The target was a DUF4279 domain-containing protein from Amycolatopsis.

Target sequence: MGEIDYRTQGSWAKVSLRVPLGALSLEQVERIVGRPTDLDGRGRPSDHWWIVDFYGKEGESLERQLDLLAEMICTYREGLIEVGRQADGINVFIGWEPRRGQDSVGFDANLISSLAEIGGRIILDIMTDDCDHDCESIS

Starting minibinder sequence: MSERELERALRARKRELLRYLRRNWKRMSREEIRQEIVDFVIRETGLPRDEAEEIVDLEFGEVKNSRDLGYFLSVLLYMIIYALRELARR

Modelled complex:
Amino acid sequence: MGEIDYRTQGSWAKVSLRVPLGALSLEQVERIVGRPTDLDGRGRPSDHWWIVDFYGKEGESLERQLDLLAEMICTYREGLIEVGRQADGINVFIGWEPRRGQDSVGFDANLISSLAEIGGRIILDIMTDDCDHDCESIS
Amino acid sequence: MSERELERALRARKRELLRYLRRNWKRMSREEIRQEIVDFVIRETGLPRDEAEEIVDLEFGEVKNSRDLGYFLSVLLYMIIYALRELARR
Repeated sequence: MGEIDYRTQGSWAKVSLRVPLGALSLEQVERIVGRPTDLDGRGRPSDHWWIVDFYGKEGESLERQLDLLAEMICTYREGLIEVGRQADGINVFIGWEPRRGQDSVGFDANLISSLAEIGGRIILDIMTDDCDHDCESIS
Repeated sequence: MSERELERALRARKRELLRYLRRNWKRMSREEIRQEIVDFVIRETGLPRDEAEEIVDLEFGEVKNSRDLGYFLSVLLYMIIYALRELARR
């Protein structure tokens, strides 16, 4: 009784845009884009990434996070284009647990075009409720 | 092997690790889970254990459940790819 059946709750998602450091230092990416890095999981600037996180503590929907991503790319367009040329990549990491039964997400043309322009790629990791009945299923 | 083929193979091995860890999550301590992931990084990169631990520890502290684990391993996969590129330059 005390456990919440997460299968009946809304979807869960985390979206981040990340630039690997190496070809460019953190300071260089920050200068070129015009935006400081978000902090890593230890609460510090990452040694490996320049980061923009779009998820909050309260689990913003995937659709909302994609809207925020599009807004961020628009705001920093010229810097992101330049970073896309110089860095080892621009990666959009999406972790998504869809609602049970059916769920969907749309990527509109503006976001798709913006990602192509900056040389960004999407890495979509879709988490079903269970690869195995013993992990996260209610049996 | 092309980079695309490397990514595909690495993603498949990551998926196997994720399946294993999720299946055994309740039977493993946090440190045991961490060491499995460190072992994975060592196998995929050949890095010394201390360097592999450094990579894993950057974000592992935020892993509290299977949702976090999947996302963490997705990011970790690309840290491995970038580590392999650096090693190839030496």

All structures and outcomes came from computation, and none was measured in the laboratory.

The first change, Ser74→Glu, was predicted to render the binder no more or less sticky toward the target. The serine, on binder helix 4, had rested against target Asp125. Glutamate reached further, to target Phe93 and Ile123, but placed a negative charge beside Asp125, which lost its salt bridge to binder Lys14. The added packing and poorer electrostatics may have cancelled, and the starting design remained the running best.

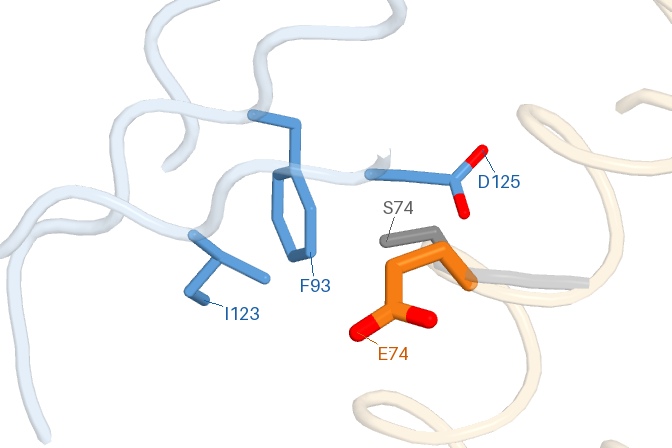
Ser74→Glu is shown with the old side chain in gray, the new one in orange, and target Phe93, Ile123 and Asp125 in blue. Only one of the repeated predictions is pictured each time, with dashes for its possible hydrogen bonds; the description keeps to bonds found in a majority of the models.

Versus the running best, the Arg19→Glu mutant was predicted to be an equally good binder. Neither side chain made a lasting contact with the target from this position on helix 1, which probably explained why reversing the charge mattered so little. Elsewhere, binder Leu58 came against target Arg42. The change was not kept.

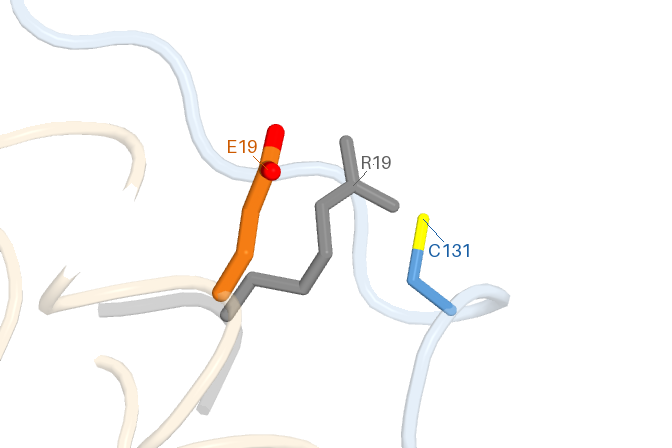
Arg19→Glu is shown with target Cys131.

The model suggested that Ser74→Arg left affinity for the target far lower than before. Serine had fitted against target Asp125, and arginine might have been expected to pair with that acid. However, the mutant could not be placed reliably on the target, so no contacts were available to explain the loss. One possibility was that so long a side chain could not be accommodated there. Serine stayed.

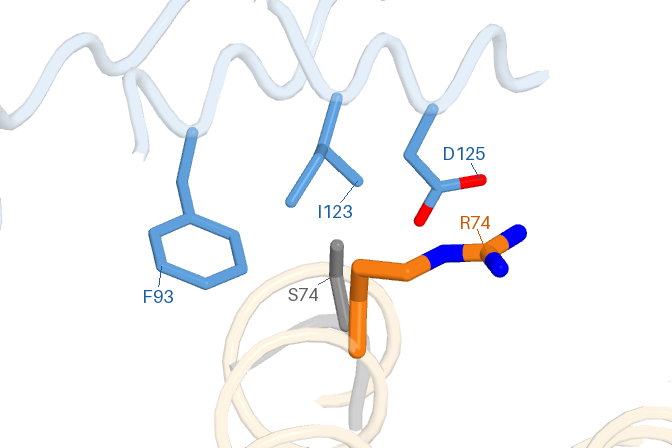
Ser74→Arg is shown with target Phe93, Ile123 and Asp125.

As modelled, Arg23→Met made the binder neither more nor less sticky. The arginine, on helix 1, had lain against target Asp132 and formed a salt bridge with it, whereas methionine found no regular partner. That ion pair therefore appeared dispensable, as salt bridges often are when water competes for both charges. The running best was unchanged.

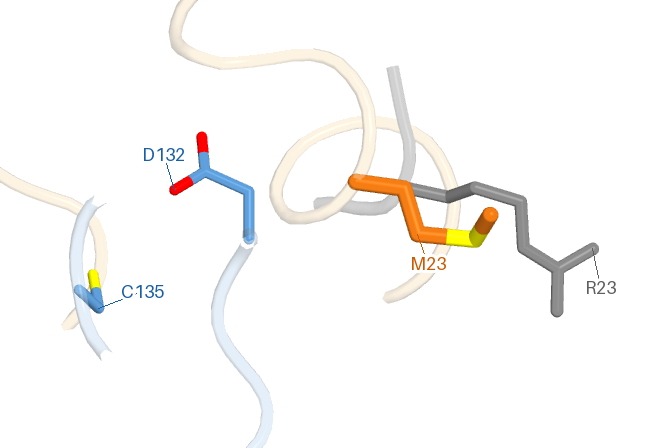
Arg23→Met is shown with target Asp132 and Cys135.

Compared with the running best, the Tyr78→Lys mutant was computed to be the weaker binder. The tyrosine ring had extended from helix 4 onto Phe93 and Ile123, hydrophobic residues in the target's strands. With lysine, the binding geometry was too uncertain to interpret. A flexible, charged side chain was presumably a poor substitute for an aromatic ring on this nonpolar surface, and tyrosine was retained.

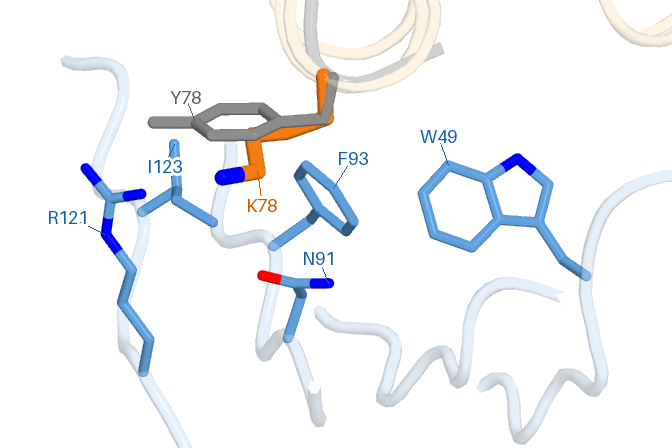
Tyr78→Lys is shown with target Trp49, Asn91, Phe93, Arg121 and Ile123.

The calculation indicated that Arg11→Lys left affinity about where it was. Arginine at this helix 1 position had held its positive charge near target Arg121. Lysine made no persistent contact, while binder Leu58 gained one with target Arg42. Relieving the apparent repulsion brought no clear benefit, which suggested that it had cost little, and the change was set aside.

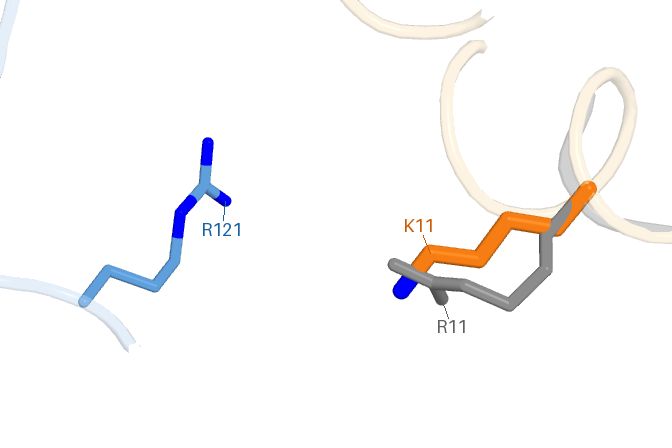
Arg11→Lys is shown with target Arg121.

In the prediction, Arg67→His rendered the binder about as sticky as before. From helix 4, arginine had touched target Trp12 and Glu97 and formed a salt bridge with the latter. Histidine kept both neighbors and replaced the salt bridge with a hydrogen bond. A polar partner for Glu97 thus seemed sufficient, even without a full positive charge. The running best kept its arginine.

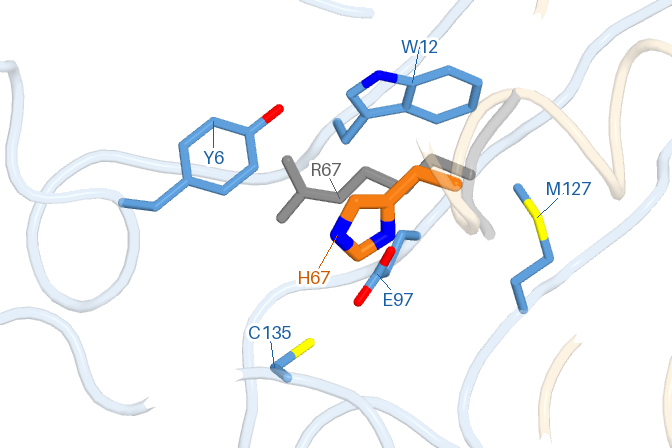
Arg67→His is shown with target Tyr6, Trp12, Glu97, Met127 and Cys135.

The double mutant carrying Glu7→Arg and Arg85→Lys was expected to bind about as well as the running best. On helix 1, Glu7 had formed a salt bridge with target Arg121, and the new arginine put a like charge there instead. Binder Glu3 took over the bridge, perhaps compensating, and binder Arg22 and Tyr71 gained contacts with target Met127 and Gly95, respectively. Position 85, on helix 4, only grazed target Asp88 with either side chain. Neither change was carried forward.

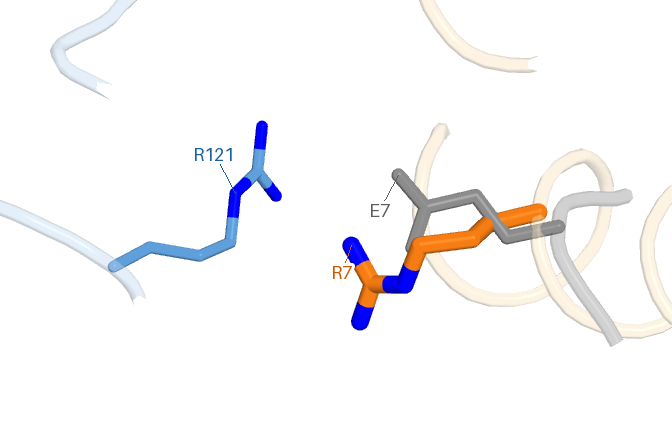
Glu7→Arg is shown with target Arg121.

The model suggested that Arg67→Phe lowered affinity for the target. Phenylalanine still lay against target Trp12 and Glu97 and also reached Met127, but the salt bridge disappeared and the binder shifted on the target. A new hydrogen bond from binder Ser74 to target Asp125 evidently did not make up the difference. Since histidine had been tolerated, the likely fault was that phenylalanine offered Glu97 no polar partner. The change was discarded.

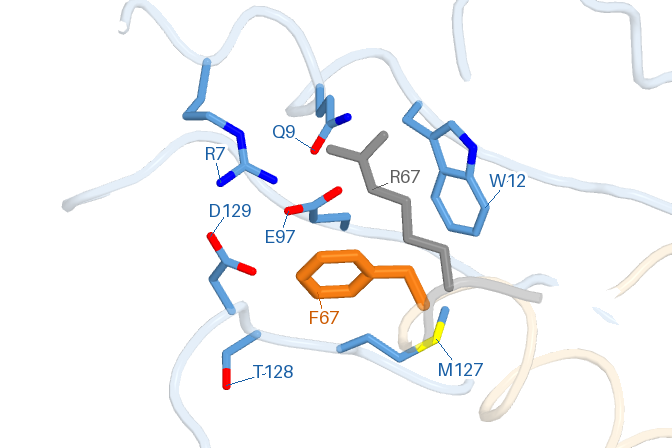
Arg67→Phe is shown with target residues including Trp12, Glu97 and Met127.

Lys14→Ala rendered the binder less sticky in the prediction. This helix 1 lysine had formed a salt bridge with target Asp125, whereas the short, neutral alanine made no lasting contact. Contacts gained elsewhere, including a hydrogen bond from binder Ser74 to the same aspartate, did not restore the loss. Unlike the bridge to target Asp132, this one appeared to contribute, although the Ser74→Glu mutant had suggested that its loss could be offset. Lysine was retained.

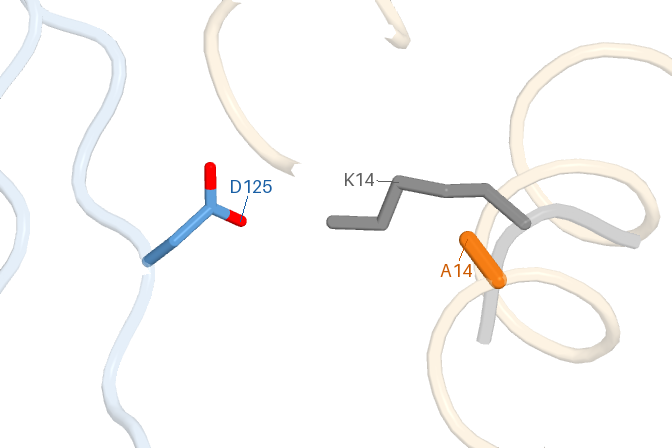
The binder's Lys14→Ala change is shown with target Asp125.

Versus the running best, the Gly70→Phe mutant was predicted to be the stronger binder. Lacking a side chain, the glycine on helix 4 had scarcely reached target Asp125 and Met127. The phenyl ring settled against both, and also against target Trp12, Gly95 and Ile126. In addition, binder Arg22 met target Met127, and binder Ser74 formed a hydrogen bond with target Asp125. The gain probably came from filling vacant space over the target's strands, where Gly95 left room for a bulky neighbor. This mutant became the running best.

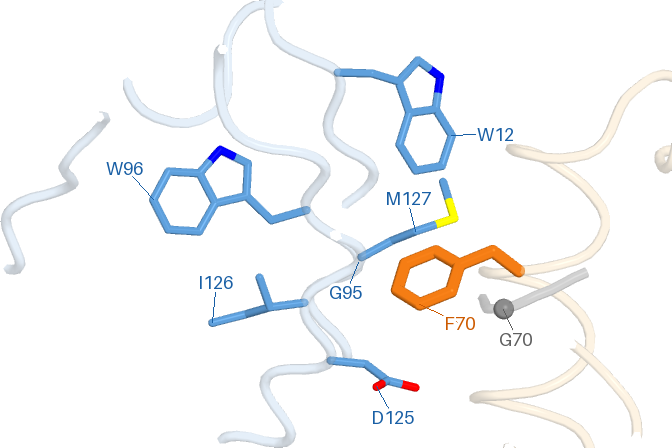
Gly70→Phe is shown with target Trp12, Gly95, Trp96, Asp125, Ile126 and Met127.

According to the model, Phe70→Met left affinity where it was. Methionine covered the same target residues as the ring had, and touched target Trp96 as well. The site therefore seemed to reward hydrophobic bulk without requiring an aromatic group. With no clear advantage from methionine, phenylalanine stayed.

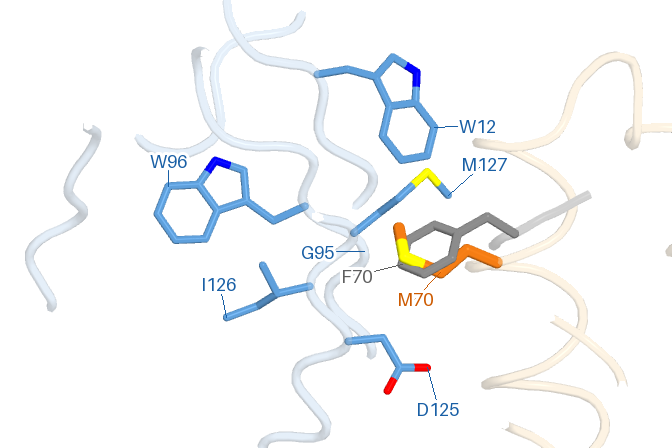
Phe70→Met is shown with target Trp12, Gly95, Trp96, Asp125, Ile126 and Met127.

Together, Leu58→Tyr and Glu62→Arg were predicted to render the binder stickier toward the target. Both lay on helix 3, facing target loop residues. Leucine had touched only target His48. Tyrosine lay against target Arg42, Asp47 and His48 and formed hydrogen bonds with the last two, while its backbone made another with that of target Gly41.

At position 62, arginine preserved glutamate's contact with target Gly41. It added a salt bridge to target Asp53 and hydrogen bonds to target Tyr55 and the Leu39 backbone, although it also approached the positive charge of target Arg18. Farther away, binder Arg22 met target Cys131, and binder Trp25 engaged target Glu136 and Ile138. The richer polar network plausibly helped, but this mutant alone could not divide the credit. Both changes entered the running best.

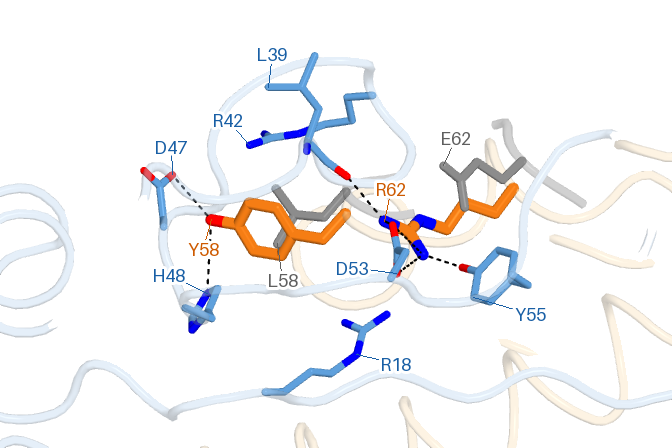
Leu58→Tyr and Glu62→Arg are shown with target Arg18, Leu39, Arg42, Asp47, His48, Asp53 and Tyr55.

Against this running best, the Ser74→Leu mutant was computed to be the stronger binder. Leucine gave up serine's hydrogen bond to target Asp125 but remained against that residue and extended to target Phe93. Meanwhile, binder Val75 lost touch with Phe93, as did binder Arg22 with target Cys131. A moderately sized nonpolar group apparently suited this spot, covering the aromatic ring without glutamate's repulsion or arginine's length, although those two had been tried in the starting design. Leucine was carried forward.

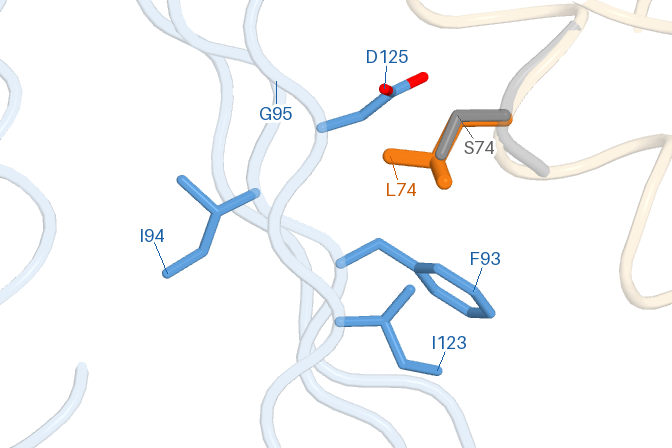
Ser74→Leu is shown with target Phe93, Ile94, Gly95, Ile123 and Asp125.

The model suggested that Met79→Glu left affinity essentially unchanged. Methionine, on helix 4, had rested on target His48 and Trp49. Glutamate maintained both contacts and formed hydrogen bonds with both residues, while binder Val75 regained target Phe93. The new bonds may only have repaid the cost of stripping water from a carboxylate, and the change was not adopted.

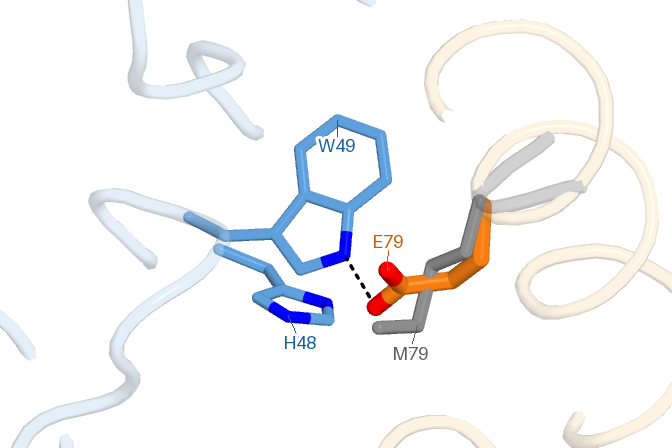
Met79→Glu is shown with target His48 and Trp49.

As modelled, Arg62→Asp rendered the binder no more or less sticky. Aspartate kept only the contact with target Gly41, giving up the bonds to target Leu39, Asp53 and Tyr55 but also removing the like charge near target Arg18. Binder Asp68 lost its salt bridge to target Lys14, and binder Val75 again touched target Phe93. Arginine's network thus seemed to offer little net benefit. This pointed to Tyr58 as the likelier source of the earlier joint gain, although Leu58→Tyr was never tried alone. Arginine stayed.

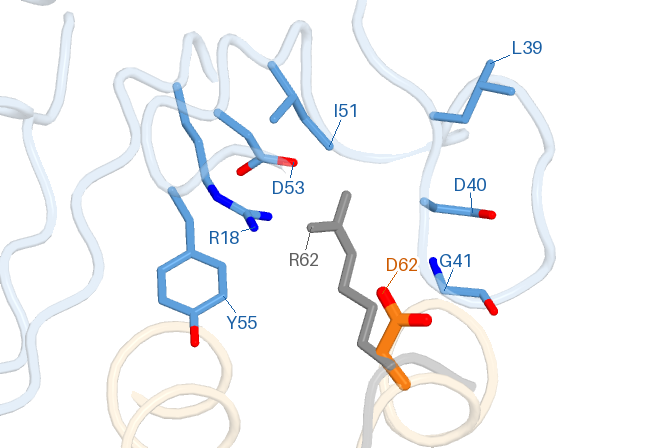
Arg62→Asp is shown with target residues including Arg18, Leu39, Gly41, Asp53 and Tyr55.

The best design overall combined Leu58→Tyr, Glu62→Arg, Gly70→Phe and Ser74→Leu. It was predicted to bind far better than the starting design, and its interface was modelled with confidence.

Final sequence: MSERELERALRARKRELLRYLRRNWKRMSREEIRQEIVDFVIRETGLPRDEAEEIVDYEFGRVKNSRDLFYFLLVLLYMIIYALRELARR

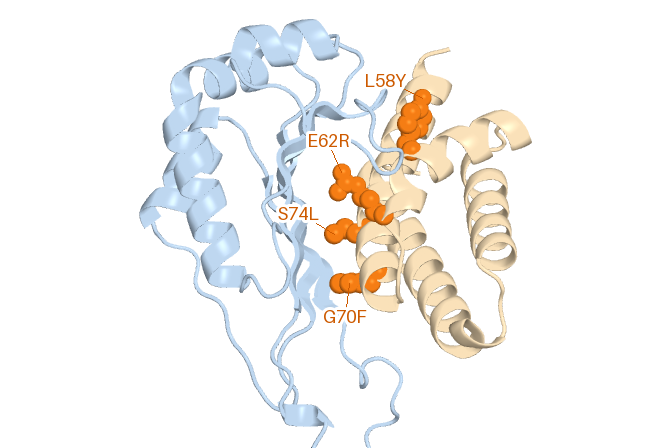
The whole final complex is shown with the target in pale blue, the binder in pale orange, and the side chains that differ from the start as orange spheres.

The predictions favored a binder that covered the target's strands with hydrophobic side chains from helix 4. This meant phenylalanine or methionine at position 70, over target Trp12, Gly95 and Met127, leucine at 74 against target Phe93, and tyrosine at 78 against target Phe93 and Ile123. Binder Tyr71, Val75 and Tyr82 extended this face but were never varied. Around it, the predictions favored lysine at binder position 14 to pair with target Asp125, and arginine or histidine at 67 to bond with target Glu97. On helix 3, tyrosine at 58 appeared to suit the target loop around Arg42, Asp47 and His48, whereas position 62 accepted either charge.

Little was gained by adjusting binder positions 7, 11, 19, 23 and 85, or by adding hydrogen bonds at 79. The changes to avoid, on these predictions, were removing the lysine at binder position 14, putting a purely nonpolar ring at 67, replacing the ring at 78 with lysine and, above all, placing arginine at 74.